# Remodelling an antibody interface with a DUF7352 protein

The starting design was an antibody Fv that sat over a loop and the neighbouring strands of a DUF7352 domain-containing protein from Marinospirillum. All structures and binding effects described here were computed rather than measured, and may be mistaken.

Target sequence: MKTVHKFRLECGGALNSLKLRKGFRLVHSEYLVTEKAVFVWIEVPLDLSLPEVQLKLRVFRTGEAIPRNFSYLSSAVDGFGPEAYHIYSLEAQDLVMGQVA

Starting design: VH: DVQLQESGPSLVKPSQTLSLTCSVTGDSISNGVWSWIRKFPGNRLEYMGYVFDSRLTRYNPSLKSRISITRDTSKNQYYLDLNSVTTEDTATYYCANLGKGYWGQGTLVTVSA VL: DIVLTQSPATLSVTPGNSVSLSCRASQSVSGRVHWYQQKSHESPRLLIKYASQRMSGIPSRFRGRGRGTRFRLSINSVETEDFGMYFCQQSSSSSLTFGGGTKLEIK

The two are predicted to dock like this:
């Protein structure tokens, strides 16, 4: 059994840390003009016996340099433009991140 | 100086696929959001969707599984494919970069048996 | 979908007079409303973005204002070149929508 949670992400170089039950999956991302922020919708298991993990996300703009220790997850693109927001997760290259689906 | 030019057939039969090309000069389609818009008889405008990157497209839900927007950055072109057309798809089709104010001249496509 | 209702549908004006065109959104669009002019046999021309930001090359007689659900395009001292269709468009959601248009015609 699963549910979907909505999370606000801060832009501008911030590292956003989300506490999520293992087995989560990002299902949608969008820039919400009324909130002036990027949001992600993440499917999470309702099984309370599953451990929680930290997912660390950073929002990049198109053309911004992306460090190689980040992996692409999703983008929030405005059909009018001019900006697109790209959501990357911090890879645990120096750490094992076997909890991420 | 940026120019967008639609090309493709002006007449398409029902049930066929409508295929259009937008050729862009003066700017690279590798950057920004590149859209298709259509104008029906009676002056109603409909946003159809965009392509940004090979993985990043968004489509008007009303067009759902019938629409595909793709690009070829080596030709600086992007494309509209609309499957299973009916007479209700008769419209003038525009390619555009909305936020920059770039519009093609438009091409009338008539769907008729 | 966010519905944009433009009024009036047709506006007749003598050149030299001023007019105001209305665009009402079915829900708040946070100022992400854009205005286009479309003359016969031409493509839409972006006049105003984000409610009030005039595009480069657009005469100062065109002014946009509004917030929330209510937006207006004003044209001071209408010139003969201004006749045609005017559309508002919103981009506050991923399903971009256009208004039905206002026809500006000579009286």
């Amino acid at each position: 059994m699963k549910t979907v949670h909505k999370f606000r992400l801060e832009c501008g170089g911030a590292l956003n840390s989300l506490k999520l039950r293992k087995g989560f999956r990002l299902v949608h991302s969008e820039y919400l003009v009324t909130e002036k922020a990027v949001f992600v919708w993440i499917e999470v298991p309702l099984d309370l016996s599953l451990p929680e993990v930290q997912l660390k996300l950073r929002v990049f703009r198109t053309g911004e340099a992306i460090p190689r220790n980040f992996s692409y997850l999703s983008s929030a693109v405005d059909g009018f433009g001019p900006e697109a927001y790209h959501i990357y997760s911090l890879e645990a290259q120096d750490l094992v991140m076997g909890q991420v689906a | 100086d940026v120019q967008l030019q639609e090309s493709g057939p002006s007449l398409v039969k029902p049930s066929q696929t409508l295929s259009l090309t937008c050729s862009v000069t003066g700017d690279s389609i590798s950057n920004g959001v590149w859209s298709w818009i259509r104008k029906f008889p009676g002056n109603r405008l409909e946003y159809m969707g965009y392509v940004f990157d090979s993985r990043l497209t968004r489509y008007n839900p009303s067009l759902k599984s019938r629409i595909s927007i793709t690009r070829d950055t080596s030709k600086n072109q992007y494309y509209l494919d609309l499957n299973s057309v009916t007479t209700e798809d008769t419209a003038t089709y525009y390619c555009a970069n909305l936020g920059k104010g770039y519009w093609g001249q438009g091409t009338l496509v008539t769907v008729s048996a | 979908d966010i519905v944009l209702t433009q009024s009036p549908a047709t506006l007749s004006v003598t050149p030299g007079n001023s007019v105001s065109l209305s665009c009402r959104a079915s829900q708040s669009v946070s100022g992400r409303v854009h205005w286009y002019q479309q003359k016969s046999h031409e493509s839409p021309r972006l006049l105003i973005k984000y409610a009030s930001q005039r595009m480069s090359g657009i005469p100062s007689r065109f002014r946009g204002r509004g917030r929330g659900t209510r937006f207006r395009l004003s044209i001071n001292s209408v010139e003969t070149e201004d006749f045609g269709m005017y559309f508002c468009q919103q981009s506050s959601s991923s399903s971009l929508t256009f208004g039905g248009g206002t026809k500006l015609e000579i009286k």

Residues are numbered sequentially along each chain, not by an antibody convention. Target Phe80 lay at the centre of the interface, surrounded by heavy-chain Leu98 and light-chain His34, Lys49, Tyr50, Ser91 and Leu96.

## Round 1: heavy-chain Asn31Tyr/Gly32Ser

Neither Asn31 nor Gly32, in CDR-H1, had touched the target steadily. Replacing them with tyrosine and serine was predicted to boost binding, and both changes were kept. Tyr31 rested against target Thr62, and Ser32 hydrogen-bonded to the backbone of target Pro82. Heavy-chain Val33 and Ser35 also gained bonds to the target backbone, suggesting a better-seated loop, although neither change could be credited alone.

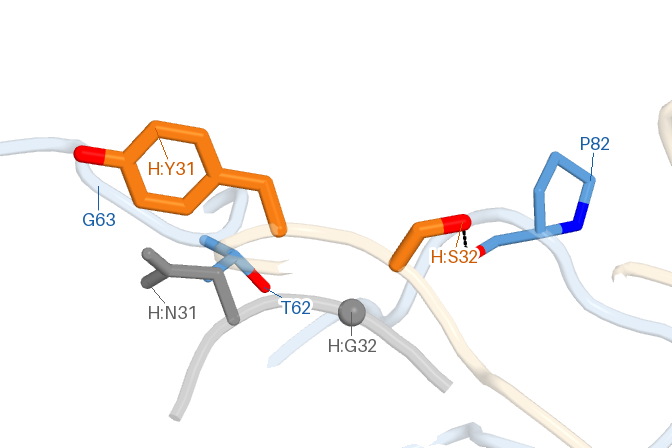
Heavy-chain Asn31Tyr/Gly32Ser beside target Thr62, Gly63 and Pro82, with old side chains gray, new ones orange and target residues blue. The close-ups each come from a single predicted structure, whose polar contacts are dashed; the text counts only contacts that most of the models share.

## Round 2: heavy-chain Gly99Gln

Glutamine replaced Gly99 of CDR-H3, whose backbone hydrogen-bonded to that of target Phe80. The variant scored far below the best design so far. It could not be placed reliably on the target, perhaps because so close an approach left no room for a side chain.

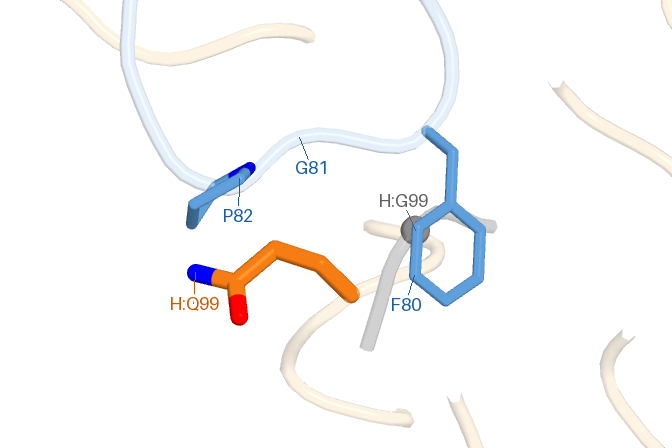
Heavy-chain Gly99Gln with target Phe80, Gly81 and Pro82.

## Round 3: heavy-chain Lys100Tyr

Lys100, which lay against target Pro82, became tyrosine. This was predicted to strengthen binding and was carried forward. Tyr100 met the same proline, whose ring probably suited an aromatic face better than a flexible, charged chain.

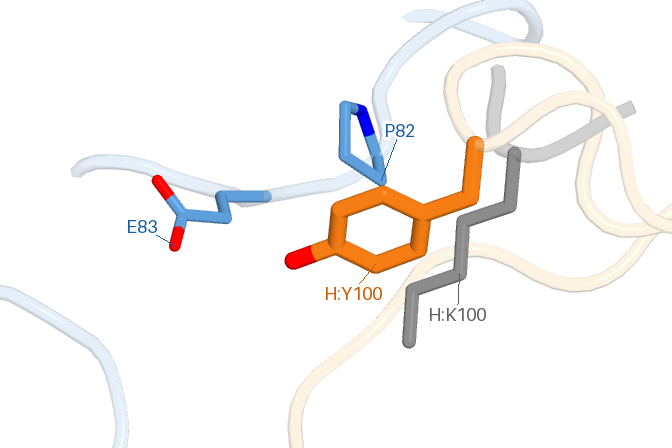
Heavy-chain Lys100Tyr with target Pro82 and Glu83.

## Round 4: heavy-chain Tyr31Arg/Gly99Ala

Arginine replaced Tyr31, the neighbour of target Thr62, and alanine replaced Gly99, the backbone partner of target Phe80. Predicted binding weakened sharply. Arg31 only grazed the target, whereas Ala99 kept the hydrogen bond and pressed against target Phe80, Gly81 and Pro82. Heavy-chain Ser35 lost its bond to target Gly79. Crowding by the methyl group, loss of the tyrosine, or both could have been responsible.

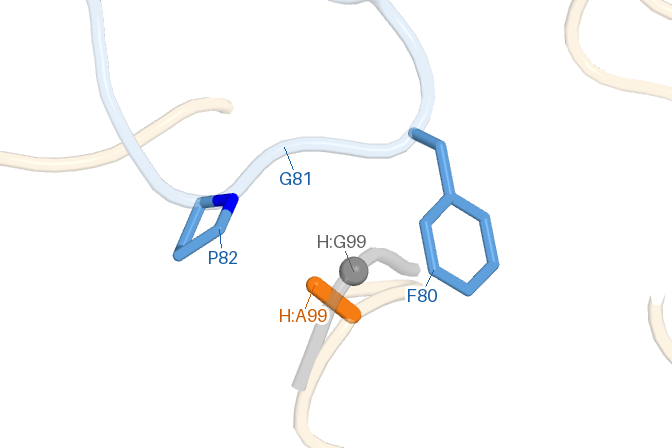
Heavy-chain Gly99Ala with target Phe80, Gly81 and Pro82.

## Round 5: heavy-chain Tyr50Met/Leu98Phe

Tyr50 of CDR-H2, spanning target Val77, Asp78 and Gly79, became methionine, while Leu98, beside target Phe80, became phenylalanine. The pair scored below the best design so far. Phe98 still met Phe80, but Met50 reached only Val77, and heavy-chain Val33 and Ser35 lost their hold on Gly79. Thinner coverage of the target loop was a plausible cause.

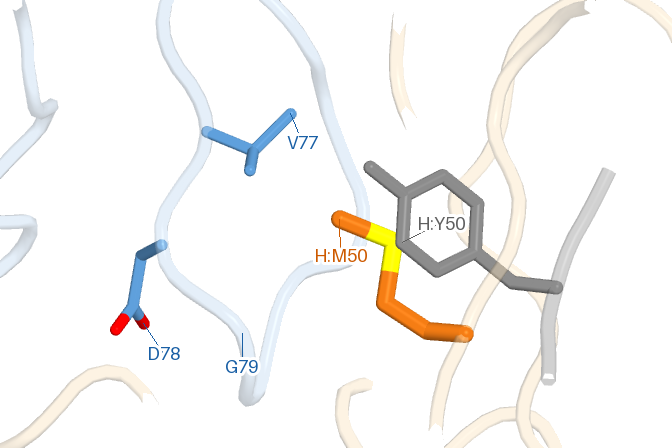
Heavy-chain Tyr50Met with target Val77, Asp78 and Gly79.

## Round 6: light-chain Lys49Gln/Tyr50Leu

Framework Lys49 and CDR-L2 Tyr50 both touched target Phe80, and the tyrosine also reached target Val33. Changing them to glutamine and leucine was predicted to diminish binding greatly. No dependable binding mode emerged, possibly because one wall of the Phe80 pocket had been reshaped.

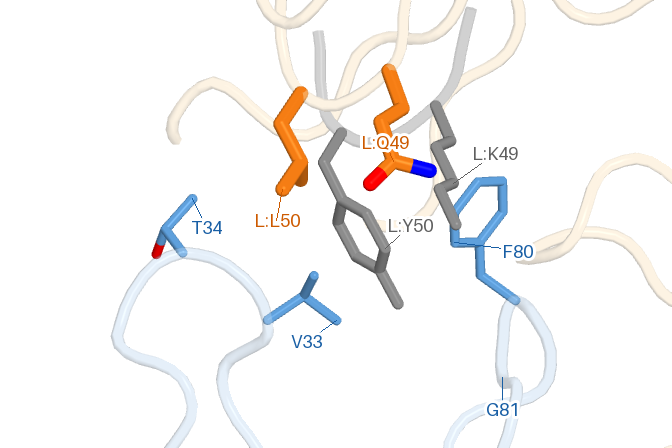
Light-chain Lys49Gln/Tyr50Leu with target Val33, Thr34, Phe80 and Gly81.

## Round 7: light-chain His34Trp/Tyr50Trp

Tryptophans replaced His34 of CDR-L1 and Tyr50, both neighbours of target Phe80. This variant scored far below the best design so far, and its position on the target was uncertain. Two bulky indole rings may have overfilled the pocket.

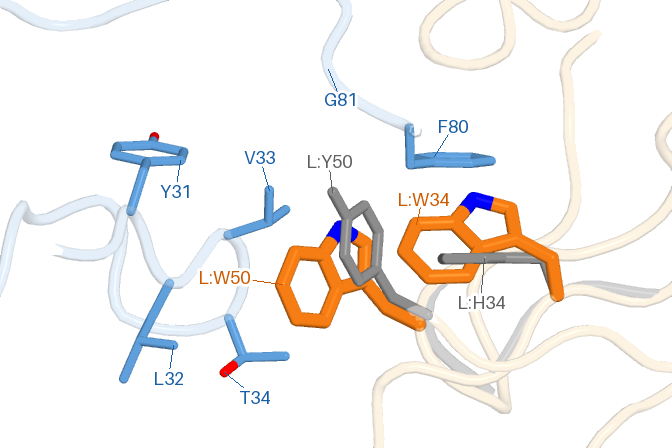
Light-chain His34Trp/Tyr50Trp, laid onto the earlier design's pose, near target Val33, Thr34, Phe80 and Gly81.

## Round 8: light-chain Gly31Glu/Arg32Lys

In CDR-L1, Gly31, which had no stable contact, became glutamate. Arg32, which formed salt bridges with target Glu30 and Asp78 and bonded to the backbone of target Tyr31, became lysine. Together the changes were predicted to boost binding, and both were retained. Glu31 lay against target Thr34, while Lys32 kept only the bridge to Glu30. The new packing may have helped, but with polar interactions lost, the contacts did not fully explain the gain.

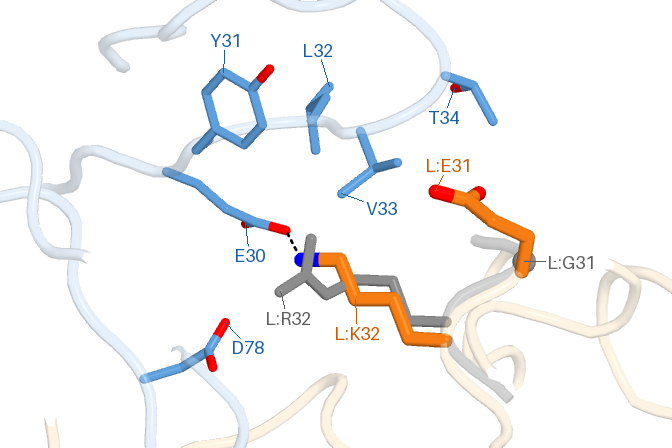
Light-chain Gly31Glu/Arg32Lys near target Glu30, Tyr31, Thr34 and Asp78.

## Round 9: heavy-chain Val33Ile/light-chain His34Asn

Isoleucine replaced heavy-chain Val33, which touched target Gly79 and shared a backbone hydrogen bond with target Pro82, and asparagine replaced light-chain His34 beside target Phe80. The combination was predicted to weaken binding. Ile33 kept its contacts and added target Val77, and Asn34 still met Phe80. The contacts offered no clear explanation, although a small amide might line the pocket less well than a ring.

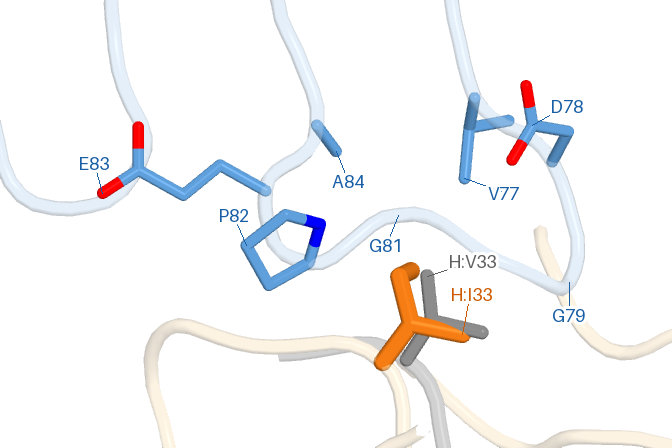
Heavy-chain Val33Ile near target Val77, Gly79 and Pro82.

## Round 10: heavy-chain Ser32Asp

Ser32, by now only brushing target Pro82, became aspartate. This single change was predicted to diminish binding severely. Asp32 hydrogen-bonded to target Thr62, but heavy-chain Leu56 lost target Ser75 and light-chain Leu46 lost target Phe80. Accommodating the charged group may have shifted the antibody at a cost the new bond could not repay.

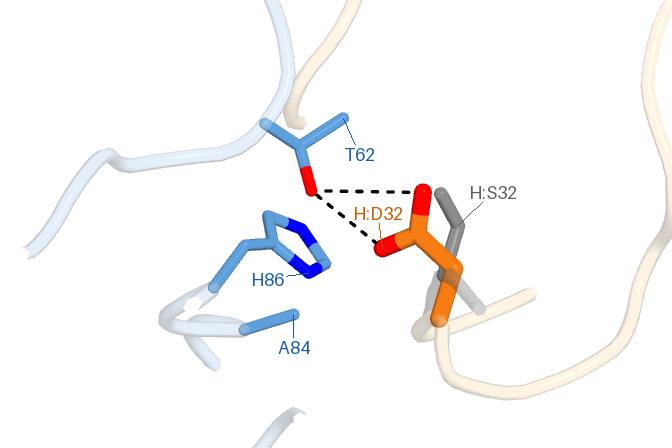
Heavy-chain Ser32Asp, with the old binder laid onto the new pose, near target Thr62, Ala84 and His86.

## Round 11: heavy-chain Tyr31Ser/Phe52Glu

Tyr31, covering target Thr62 and Gly63, became serine, and Phe52 of CDR-H2, covering target Thr62, Ala84 and His86, became glutamate. The result scored below the best design so far. Ser31 hardly reached Thr62, while Glu52 hydrogen-bonded to it and kept Ala84 but lost His86. This patch appeared to favor broad aromatic packing over added polar bonds.

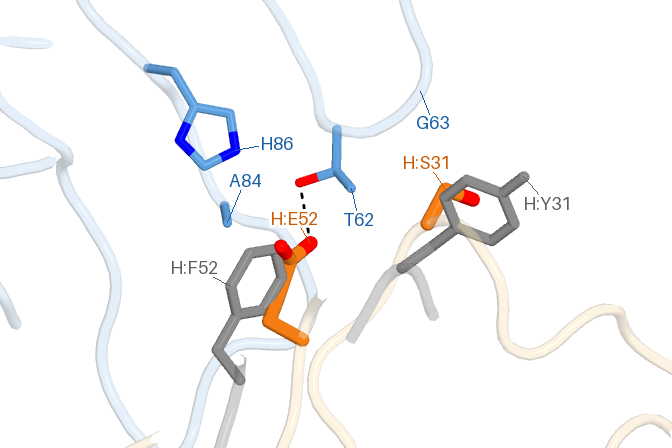
Heavy-chain Tyr31Ser/Phe52Glu with target Thr62, Gly63, Ala84 and His86.

## Round 12: heavy-chain Gly99Arg/light-chain His34Arg

Arginine was introduced at heavy-chain Gly99 and light-chain His34, both in contact with target Phe80. Binding was predicted to weaken greatly, and no trustworthy complex was obtained. Long, charged side chains were probably ill suited to a snug site around a phenyl ring.

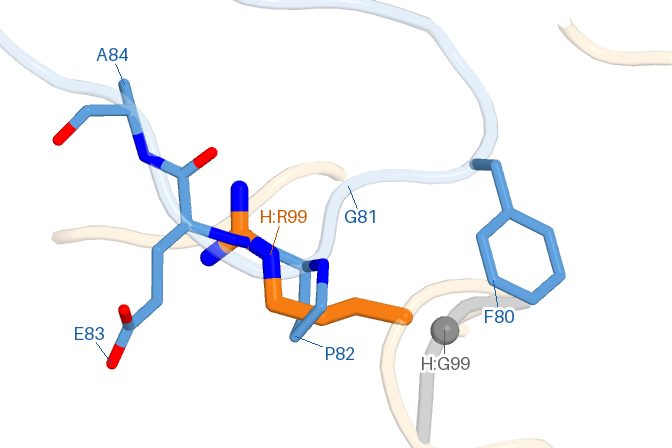
Heavy-chain Gly99Arg, laid onto the earlier design's pose, with target Phe80 through Ala84.

## Round 13: heavy-chain Leu98Gln/Gly99Asp

Leu98, which lay against target Phe80, and Gly99, which bonded to its backbone, became glutamine and aspartate. The variant scored far below the best design so far and had no well-defined placement. Lost hydrophobic packing and crowding at position 99 could each have contributed.

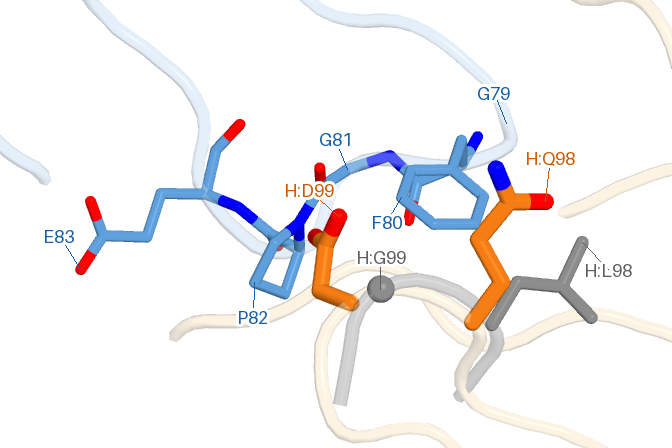
Heavy-chain Leu98Gln/Gly99Asp, laid onto the earlier design's pose, with target Gly79 through Glu83.

## Round 14: light-chain His34Trp

His34, beside target Phe80, again became tryptophan, this time with light-chain Tyr50 intact. The change was predicted to diminish binding sharply, and the antibody's placement remained unresolved. This tryptophan was thus enough to disrupt the modelled interface without its round 7 partner, probably by taking up space that Phe80 needed.

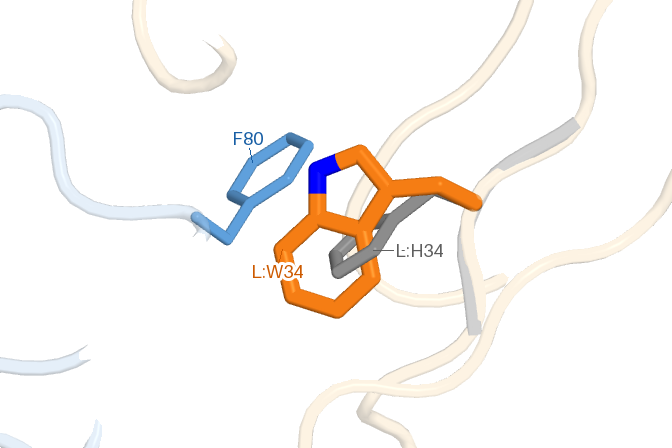
Light-chain His34Trp, laid onto the earlier design's pose, with target Phe80.

## Round 15: light-chain Tyr50Met

Methionine replaced Tyr50, which touched target Val33 and Phe80. The variant scored below the best design so far. Met50 met target Val33 and Thr34 but no longer Phe80, suggesting that the tyrosine ring mattered as part of the pocket wall.

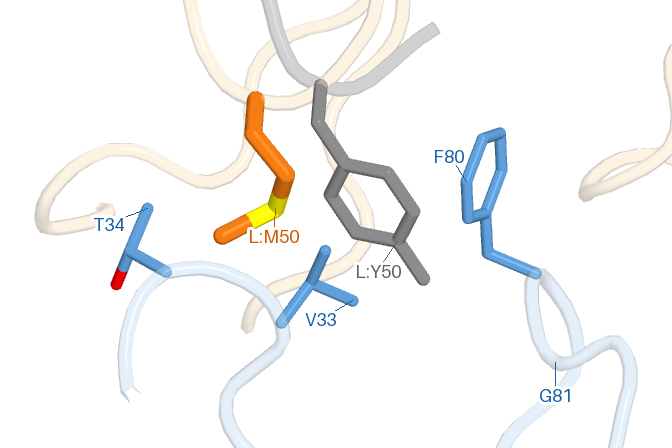
Light-chain Tyr50Met with target Val33, Thr34, Phe80 and Gly81.

## Round 16: light-chain Lys32Leu/Ser91Ile

Leucine replaced Lys32, the salt-bridge partner of target Glu30, and isoleucine replaced Ser91 of CDR-L3, beside target Phe80. The pair was predicted to weaken binding greatly. Leu32 traded the bridge for contact with target Val33 and Thr34, while Ile91 still touched Phe80. Light-chain Glu31 lost Thr34, and heavy-chain Ser35 lost its bond to target Gly79. The missing charge, added bulk in the pocket, or both may have been at fault.

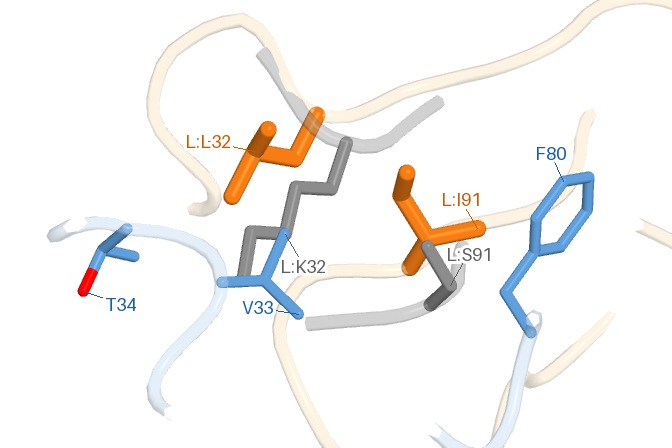
Light-chain Lys32Leu/Ser91Ile, with the old binder laid onto the new pose, near target Val33, Thr34 and Phe80.

## The final design

The best design overall came from round 8, combining heavy-chain Asn31Tyr/Gly32Ser/Lys100Tyr with light-chain Gly31Glu/Arg32Lys. It scored far above the starting design, and its interface was predicted with moderate confidence.

Final design: VH: DVQLQESGPSLVKPSQTLSLTCSVTGDSISYSVWSWIRKFPGNRLEYMGYVFDSRLTRYNPSLKSRISITRDTSKNQYYLDLNSVTTEDTATYYCANLGYGYWGQGTLVTVSA VL: DIVLTQSPATLSVTPGNSVSLSCRASQSVSEKVHWYQQKSHESPRLLIKYASQRMSGIPSRFRGRGRGTRFRLSINSVETEDFGMYFCQQSSSSSLTFGGGTKLEIK

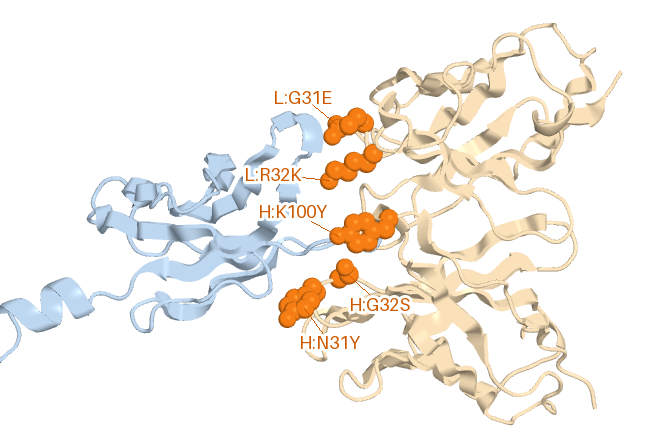
The whole final complex, with the target pale blue, the binder pale orange and side chains that differ from the start as orange spheres.

## What the predictions favored

The predictions favored an undisturbed pocket for target Phe80, lined by heavy-chain Leu98 and light-chain His34, Leu46, Lys49, Tyr50, Ser91 and Leu96. Single changes supported glycine at heavy-chain 99, a compact ring at light-chain 34 and an aromatic side chain at light-chain 50. Heavy-chain Ser35, Gly99 and Val33 held the target backbone at Gly79, Phe80 and Pro82, respectively, while heavy-chain Tyr50 covered the preceding stretch of loop.

The predicted gains came around this core. Tyrosine at heavy-chain 100 suited target Pro82. Paired changes pointed, less certainly, to aromatic rings at heavy-chain 31 and 52 around target Thr62, glutamate at light-chain 31 beside target Thr34, and lysine at light-chain 32 facing target Glu30. Heavy-chain 32 fared better as a small, neutral serine than as aspartate. The predictions argued against adding bulk or charge around Phe80, and against giving up aromatic packing even when a new hydrogen bond appeared in its place.